The nanobody covered a patch of UPF0102 protein GXZ70_06230 where one face of a helix lies beside an exposed β-strand. Every structure and binding change described here came from computation, and none was checked by experiment.

Target: MSIGSYGEDLAERFLINKGYKILERNFRCRLGEIDIIAMDGTVLVFIEVKTRRNQKFGLPCEAITSEKFRHLKKAATYYAMVSSMETYDMRIDVIEILIKGGKHYLHHLENAQR

Starting nanobody: QVQLQESGGGLVQAGGSLRLSCAASGTTLSIYSAGWYRQAPGKEREFVATIDSDDLISYADSVKGRFTISRDNAKNTVYLQMNSLKPEDTAVYYCAVTLRRYSRFDYWGQGTQVTVSS

Computed backbone of the complex, before any changes:
Amino acid sequence: MSIGSYGEDLAERFLINKGYKILERNFRCRLGEIDIIAMDGTVLVFIEVKTRRNQKFGLPCEAITSEKFRHLKKAATYYAMVSSMETYDMRIDVIEILIKGGKHYLHHLENAQR
Amino acid sequence: QVQLQESGGGLVQAGGSLRLSCAASGTTLSIYSAGWYRQAPGKEREFVATIDSDDLISYADSVKGRFTISRDNAKNTVYLQMNSLKPEDTAVYYCAVTLRRYSRFDYWGQGTQVTVSS
Repeated sequence: MSIGSYGEDLAERFLINKGYKILERNFRCRLGEIDIIAMDGTVLVFIEVKTRRNQKFGLPCEAITSEKFRHLKKAATYYAMVSSMETYDMRIDVIEILIKGGKHYLHHLENAQR
Repeated sequence: QVQLQESGGGLVQAGGSLRLSCAASGTTLSIYSAGWYRQAPGKEREFVATIDSDDLISYADSVKGRFTISRDNAKNTVYLQMNSLKPEDTAVYYCAVTLRRYSRFDYWGQGTQVTVSS
């Protein structure tokens, strides 16, 4: 199991605990990839999961580069179209997981497109 | 019947500390995931911290570095250590748990008042 796949499993469980409904994992299309697609109540949420180990200097988590955000937005729009969900309110979130000293620290940044 | 017993709330001066406890009783099952939420008057309930059986820990940005969530499996209890308390931490604090690996939080405490005076 890759570190990224493990991180996505942890993120999924965290979201389920908070009451999200998971729709899809690892959606891929020519426009990009989306790690987790879920519902937060009536909001369609597209989640990017970043997993890192033993961070050396505790560099701040960058939310999303402009280029990565653009690809996520394109893939999210495509998903909504092919799933007939274009009328839902949509949000892009980031979940960062840091694996440090046998513990896993999760930061959930809602609405990361600022 | 599963019951959650919250304790440790109260009145404290700014800069002070409190430790909240949440014990699950009425079951032989261990807490799988637990969280603390809070609700101030006129505001929505907000996430504070969570911990699960794989030691996946998350904090709200507003409490990171000041609050520590922990668990004691032998006592089926979850704790929230709150240090460097501020008046904006004033709220009713709720414990939430699930006893199942793949479930939303489905057991909630009655809440304990935390009041931080300036």

Numbering is sequential along each chain, not by an antibody scheme. The target's helix presented L10, R13, F14, I16, N17 and K18, and its strand ran from K103 to H107. Binder CDR2 paired with the strand, while CDR3 lay against the helix.

## Variant 1: S33→D and D55→N

Following S33→D and D55→N, predicted binding was greatly reduced. Binder S33 in CDR1 had hydrogen-bonded to target N17, and D55 in CDR2 had paired backbones with target H104. No reliable complex emerged, and neither mutation could be blamed separately.

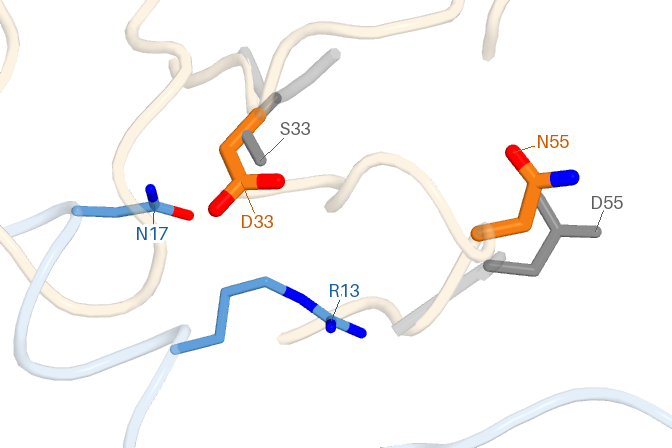
S33→D and D55→N are overlaid on the earlier pose near target R13 and N17, with old side chains gray, new ones orange and target residues blue. The close-ups each come from a single predicted structure, whose polar contacts are dashed; some don't hold up in repeat predictions, and the text doesn't count them.

## Variant 2: A34→G and R104→P

A34→G and R104→P were predicted to improve binding, and this became the running best. CDR1 position 34 had no lasting target contact either way, and CDR3 position 104 still only grazed target I16, N17 and G19. The contacts left the gain unexplained. Proline may have stiffened the loop, but neither mutation was tested alone.

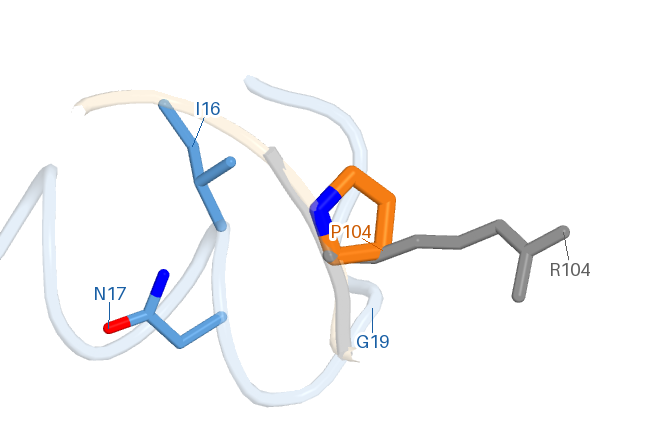
R104→P is shown beside target I16, N17 and G19.

## Variant 3: S103→A

S103→A yielded a binder predicted to grip about as firmly as the running best, and was not kept. This CDR3 residue hydrogen-bonded to target N17 through its backbone, which alanine also did, so the hydroxyl seemed dispensable.

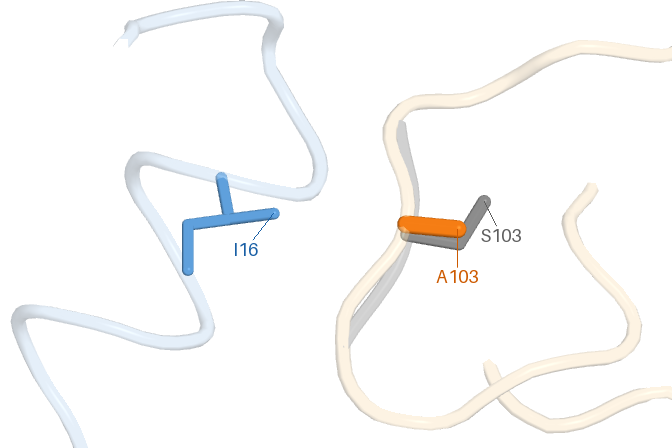
S103→A is shown near target I16.

## Variant 4: D54→N

Our model estimated that D54→N sharply diminished binding. In CDR2, asparagine kept the backbone hydrogen bond to target H104 but lost the salt bridge to target R13, and binder R101 stopped packing against that arginine. The two side chains are nearly the same shape, which pointed to the missing charge.

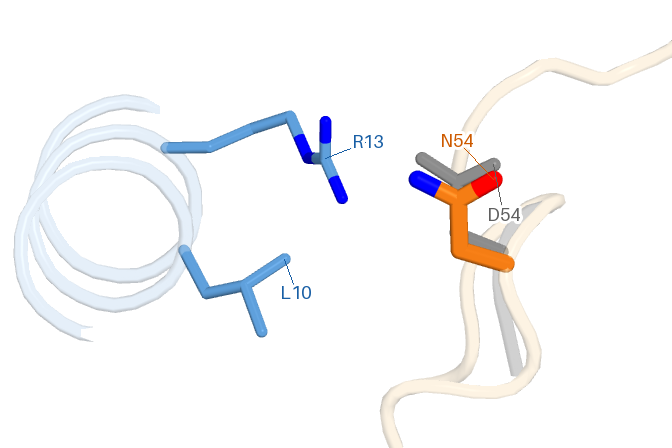
D54→N is shown with target L10 and R13.

## Variant 5: F105→Y

Following F105→Y, predicted binding was enhanced, making this the running best. The CDR3 tyrosine preserved the backbone bond and packing with target N17 and also reached target K18. Binder R101 gained a backbone hydrogen bond to N17 as S33 lost its own, and framework D61 packed against target H107. A ring with a polar tip plausibly suited this polar end of the helix.

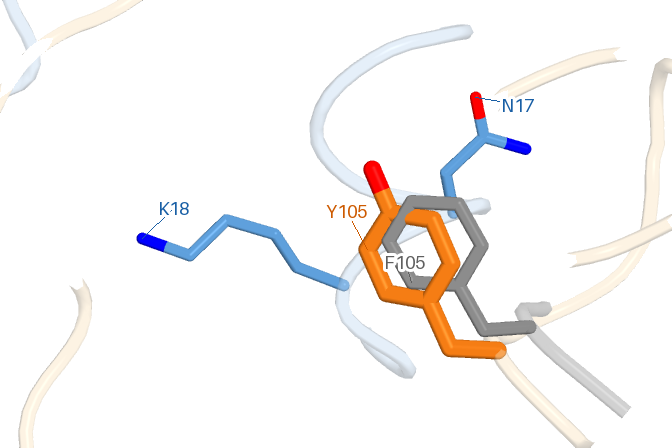
F105→Y is shown against target N17 and K18.

## Variant 6: L56→I and Y59→L

L56→I and Y59→L were expected to impair binding severely. In CDR2, L56 had nestled among target L10, F14, H104 and L106, whereas isoleucine reached only L10 and H104. Binder D54 and D55 also lost their backbone bonds to H104. Position 59 remained marginal, so branching near the backbone at 56 was the likelier, though unproven, cause.

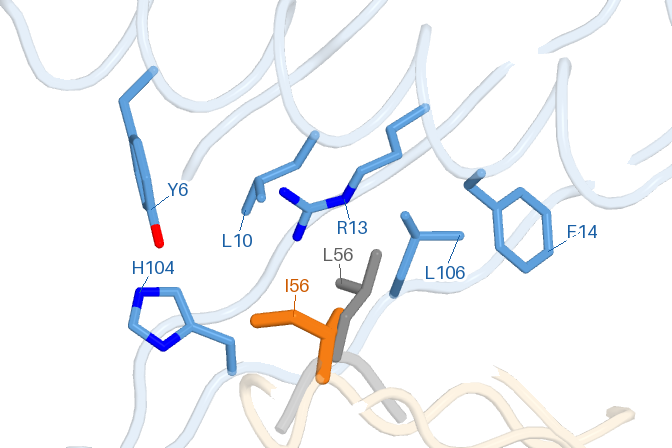
L56→I is shown among target Y6, L10, R13, F14, H104 and L106.

## Variant 7: S58→I

S58→I yielded a binder expected to grip far less firmly than the running best. The CDR2 serine had rested against target F14 and L106 and hydrogen-bonded to the L106 backbone. Isoleucine gave no credible docking, perhaps because it was bulkier and lacked the hydroxyl.

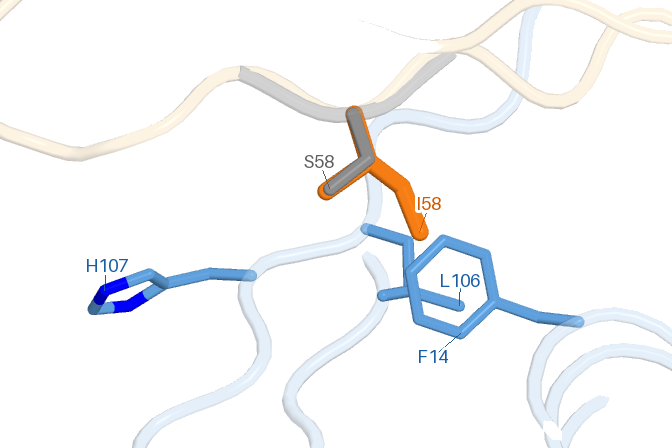
S58→I is overlaid on the earlier pose near target F14, L106 and H107.

## Variant 8: Y105→L

Our model estimated that Y105→L diminished binding. Leucine still held target N17 but no longer reached K18, and the hydrogen bond to N17 reverted from binder R101 to S33. This largely undid the tyrosine's contact changes, suggesting that its reach mattered.

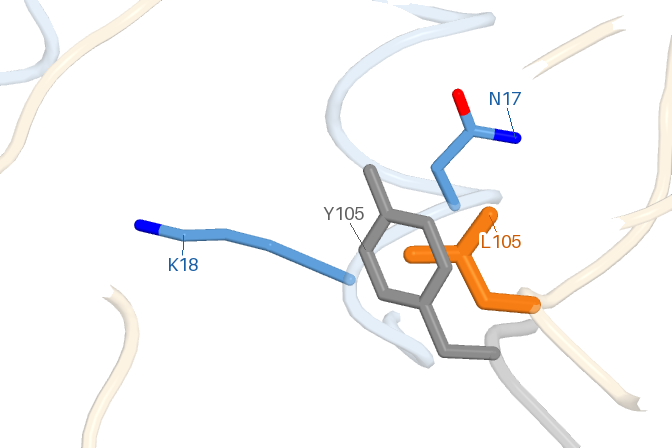
Y105→L is shown beside target N17 and K18.

## Variant 9: S58→G and S103→G

Following S58→G and S103→G, predicted binding fell steeply, with no dependable pose. Glycine removed the binder side chain that had bonded to target L106, and may have loosened CDR3 where it met target N17. Since alanine had been tolerated at 103, position 58 was the stronger suspect.

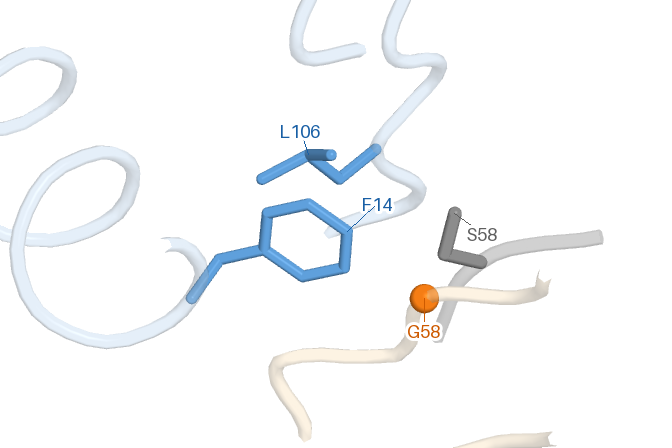
S58→G is shown near target F14 and L106.

## Variant 10: I57→T and P104→V

I57→T and P104→V were predicted to weaken binding greatly, leaving no convincing complex. Binder I57 had paired backbones with target H104 and L106 while leaning on target Y105, and P104 had only skimmed the helix. Poorer hydrophobic packing, a looser CDR3, or both could have been responsible.

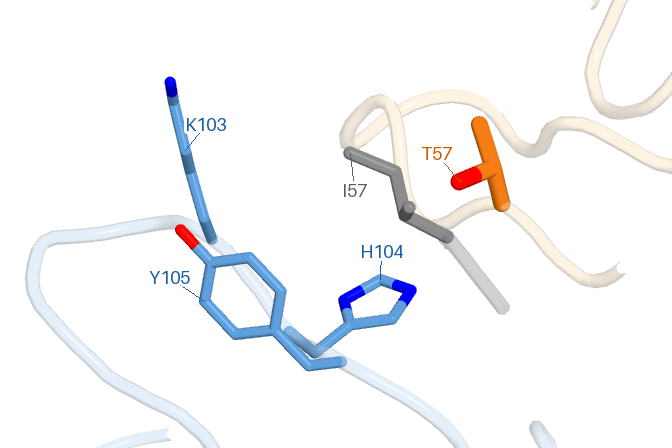
I57→T is shown beside target K103, H104 and Y105.

## Variant 11: L56→F

L56→F yielded a binder predicted to hold much less firmly than the running best. Leucine had fitted between the target's helix and strand, but phenylalanine could not be placed with confidence. The pocket apparently demanded a particular shape as well as hydrophobicity.

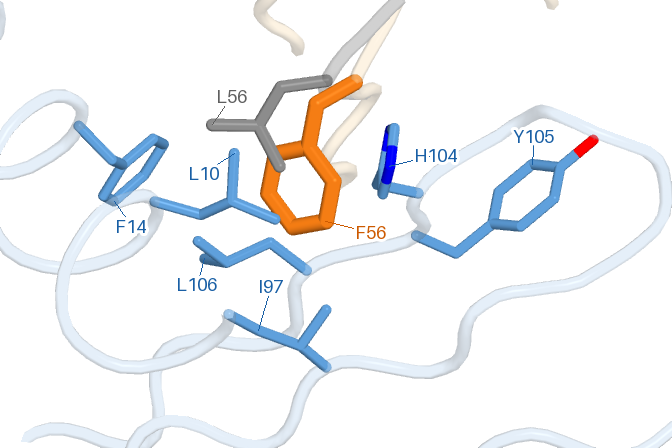
L56→F is overlaid on the earlier pose among target L10, F14, I97, H104, Y105 and L106.

## Variant 12: Y105→N

Our model estimated that Y105→N drastically diminished binding, and it found no trustworthy pose. Short, polar asparagine presumably could not replace the binder ring's packing across target N17 and K18, so polarity alone seemed insufficient.

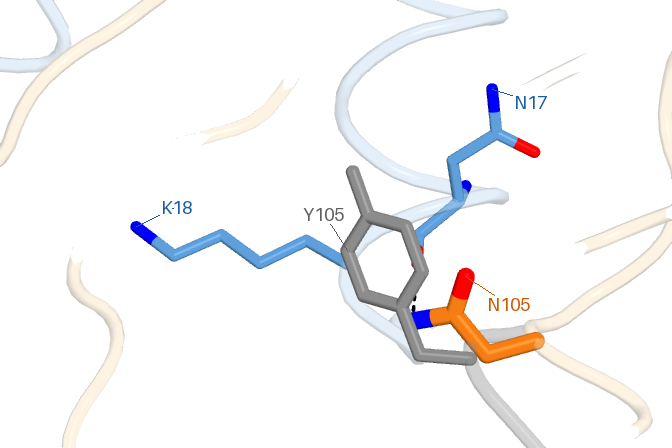
Y105→N is shown near target N17 and K18.

## Variant 13: D55→N and Y102→M

Following D55→N and Y102→M, predicted binding was essentially unaltered, and neither was kept. Binder N55 retained the packing on target K103 and the backbone bond to H104. In CDR3, methionine lay against target R13 as tyrosine had, and added I16. This tolerance cast suspicion on S33→D in variant 1, although the backgrounds differed.

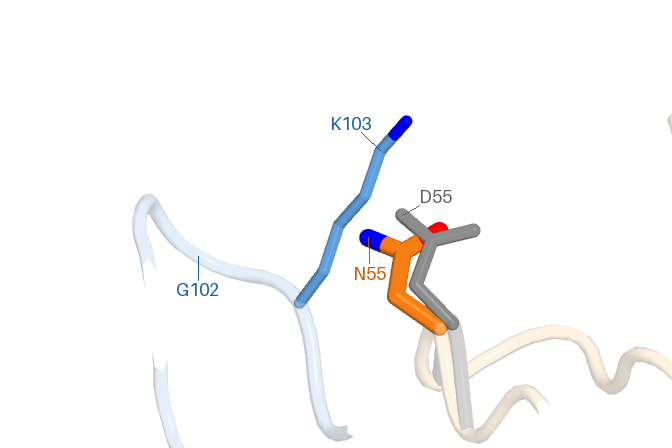
D55→N is shown beside target G102 and K103.

## Variant 14: R101→G and Y102→N

R101→G and Y102→N were expected to impair binding heavily, and no clear binding mode remained. Both CDR3 residues had packed against target R13, and R101 had also bonded to N17 through its backbone. Any relief from separating two positive charges was apparently outweighed by lost packing or a floppier loop.

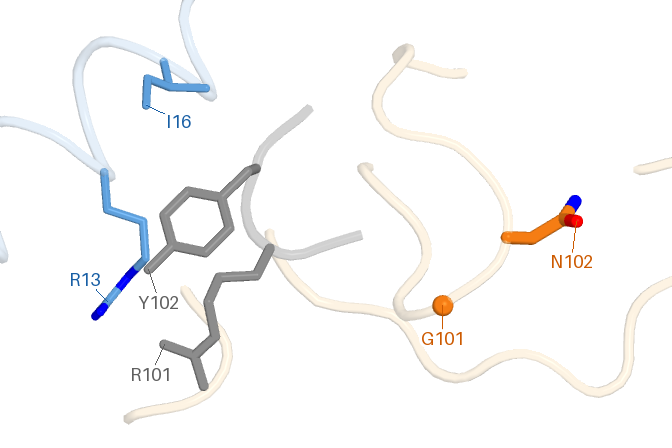
R101→G and Y102→N are overlaid on the earlier pose near target R13 and I16.

## Variant 15: S33→N

S33→N yielded a binder expected to grip far more weakly than the running best. Where serine had just brushed target N17, asparagine packed against it and formed a hydrogen bond. Binder T50 also met target F14, but binder Y105 lost K18. These contacts hardly explained so large a drop, though the bigger residue may have crowded CDR3.

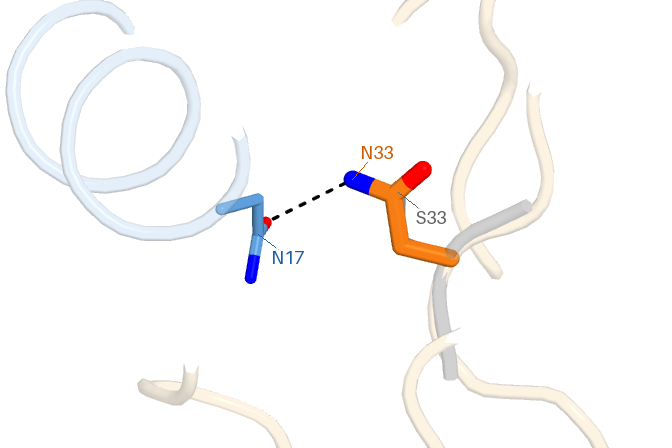
S33→N is shown against target N17.

## Variant 16: D52→W

Our model estimated that D52→W diminished binding. This CDR2 mutation traded a salt bridge to target R13 for packing on L10, R13 and F14 and a hydrogen bond to N17. Binder S33, F47 and T50 gained contacts, but D54 and R101 lost backbone bonds and L56 lost target L10. The added surface seemingly did not repay the lost charge and disturbed neighbors.

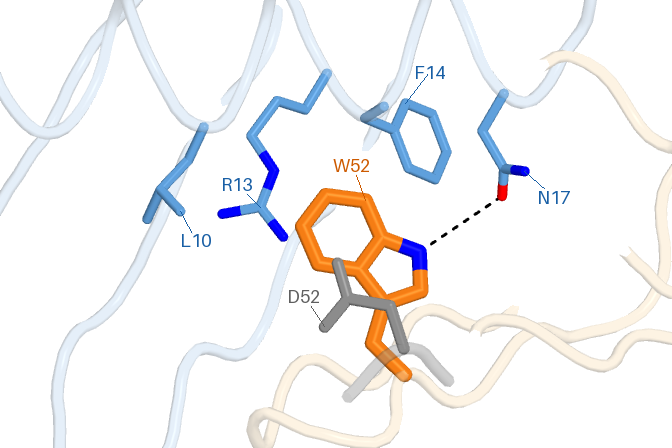
D52→W is shown with target L10, R13, F14 and N17.

## Variant 17: S33→R and S58→D

Following S33→R and S58→D, predicted binding was greatly reduced, with no reliable docking. Arginine may have crowded target N17, while aspartate would have put a charge beside hydrophobic target F14 and L106. Their effects could not be separated.

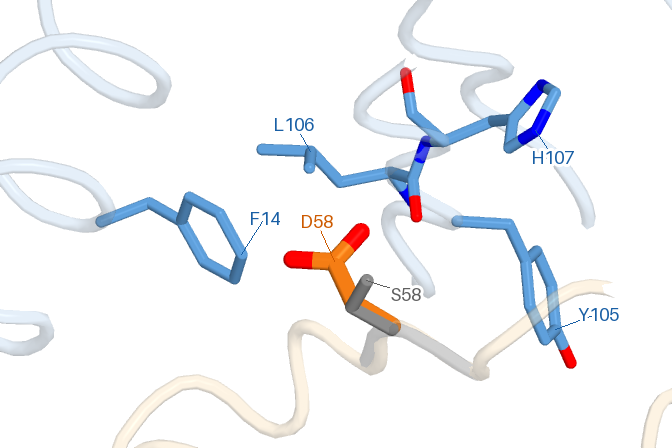
S58→D is overlaid on the earlier pose near target F14, Y105, L106 and H107.

## What the predictions favored

The overall best was variant 5, carrying A34→G, R104→P and F105→Y. It had a confidently modelled interface and was predicted to bind better than the start.

Final nanobody: QVQLQESGGGLVQAGGSLRLSCAASGTTLSIYSGGWYRQAPGKEREFVATIDSDDLISYADSVKGRFTISRDNAKNTVYLQMNSLKPEDTAVYYCAVTLRRYSPYDYWGQGTQVTVSS

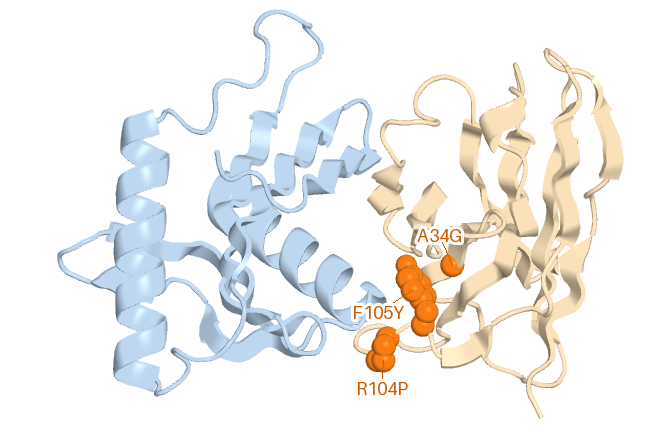
The whole final complex shows the target in pale blue, the binder in pale orange and side chains that differ from the start as orange spheres.

Along the target's strand, the predictions favored backbone pairing through binder residues 54 to 57, with leucine at 56 filling the hydrophobic pocket, isoleucine at 57 against target Y105, and a small hydroxyl at 58 bonding to target L106. Along the helix, they favored aspartates at binder 52 and 54 facing target R13, long side chains at 101 and 102 packing against it, and tyrosine at 105 spanning target N17 and K18. Glycine 34 and proline 104 were supported only as a pair, while binder 55, 102 and 103 tolerated some modest changes.

The predictions argued against removing either acid facing R13, reshaping binder L56, replacing S58, enlarging S33 or giving up the ring at binder 105. Extra contacts did not help where they came at the cost of a salt bridge or the packing on target K18.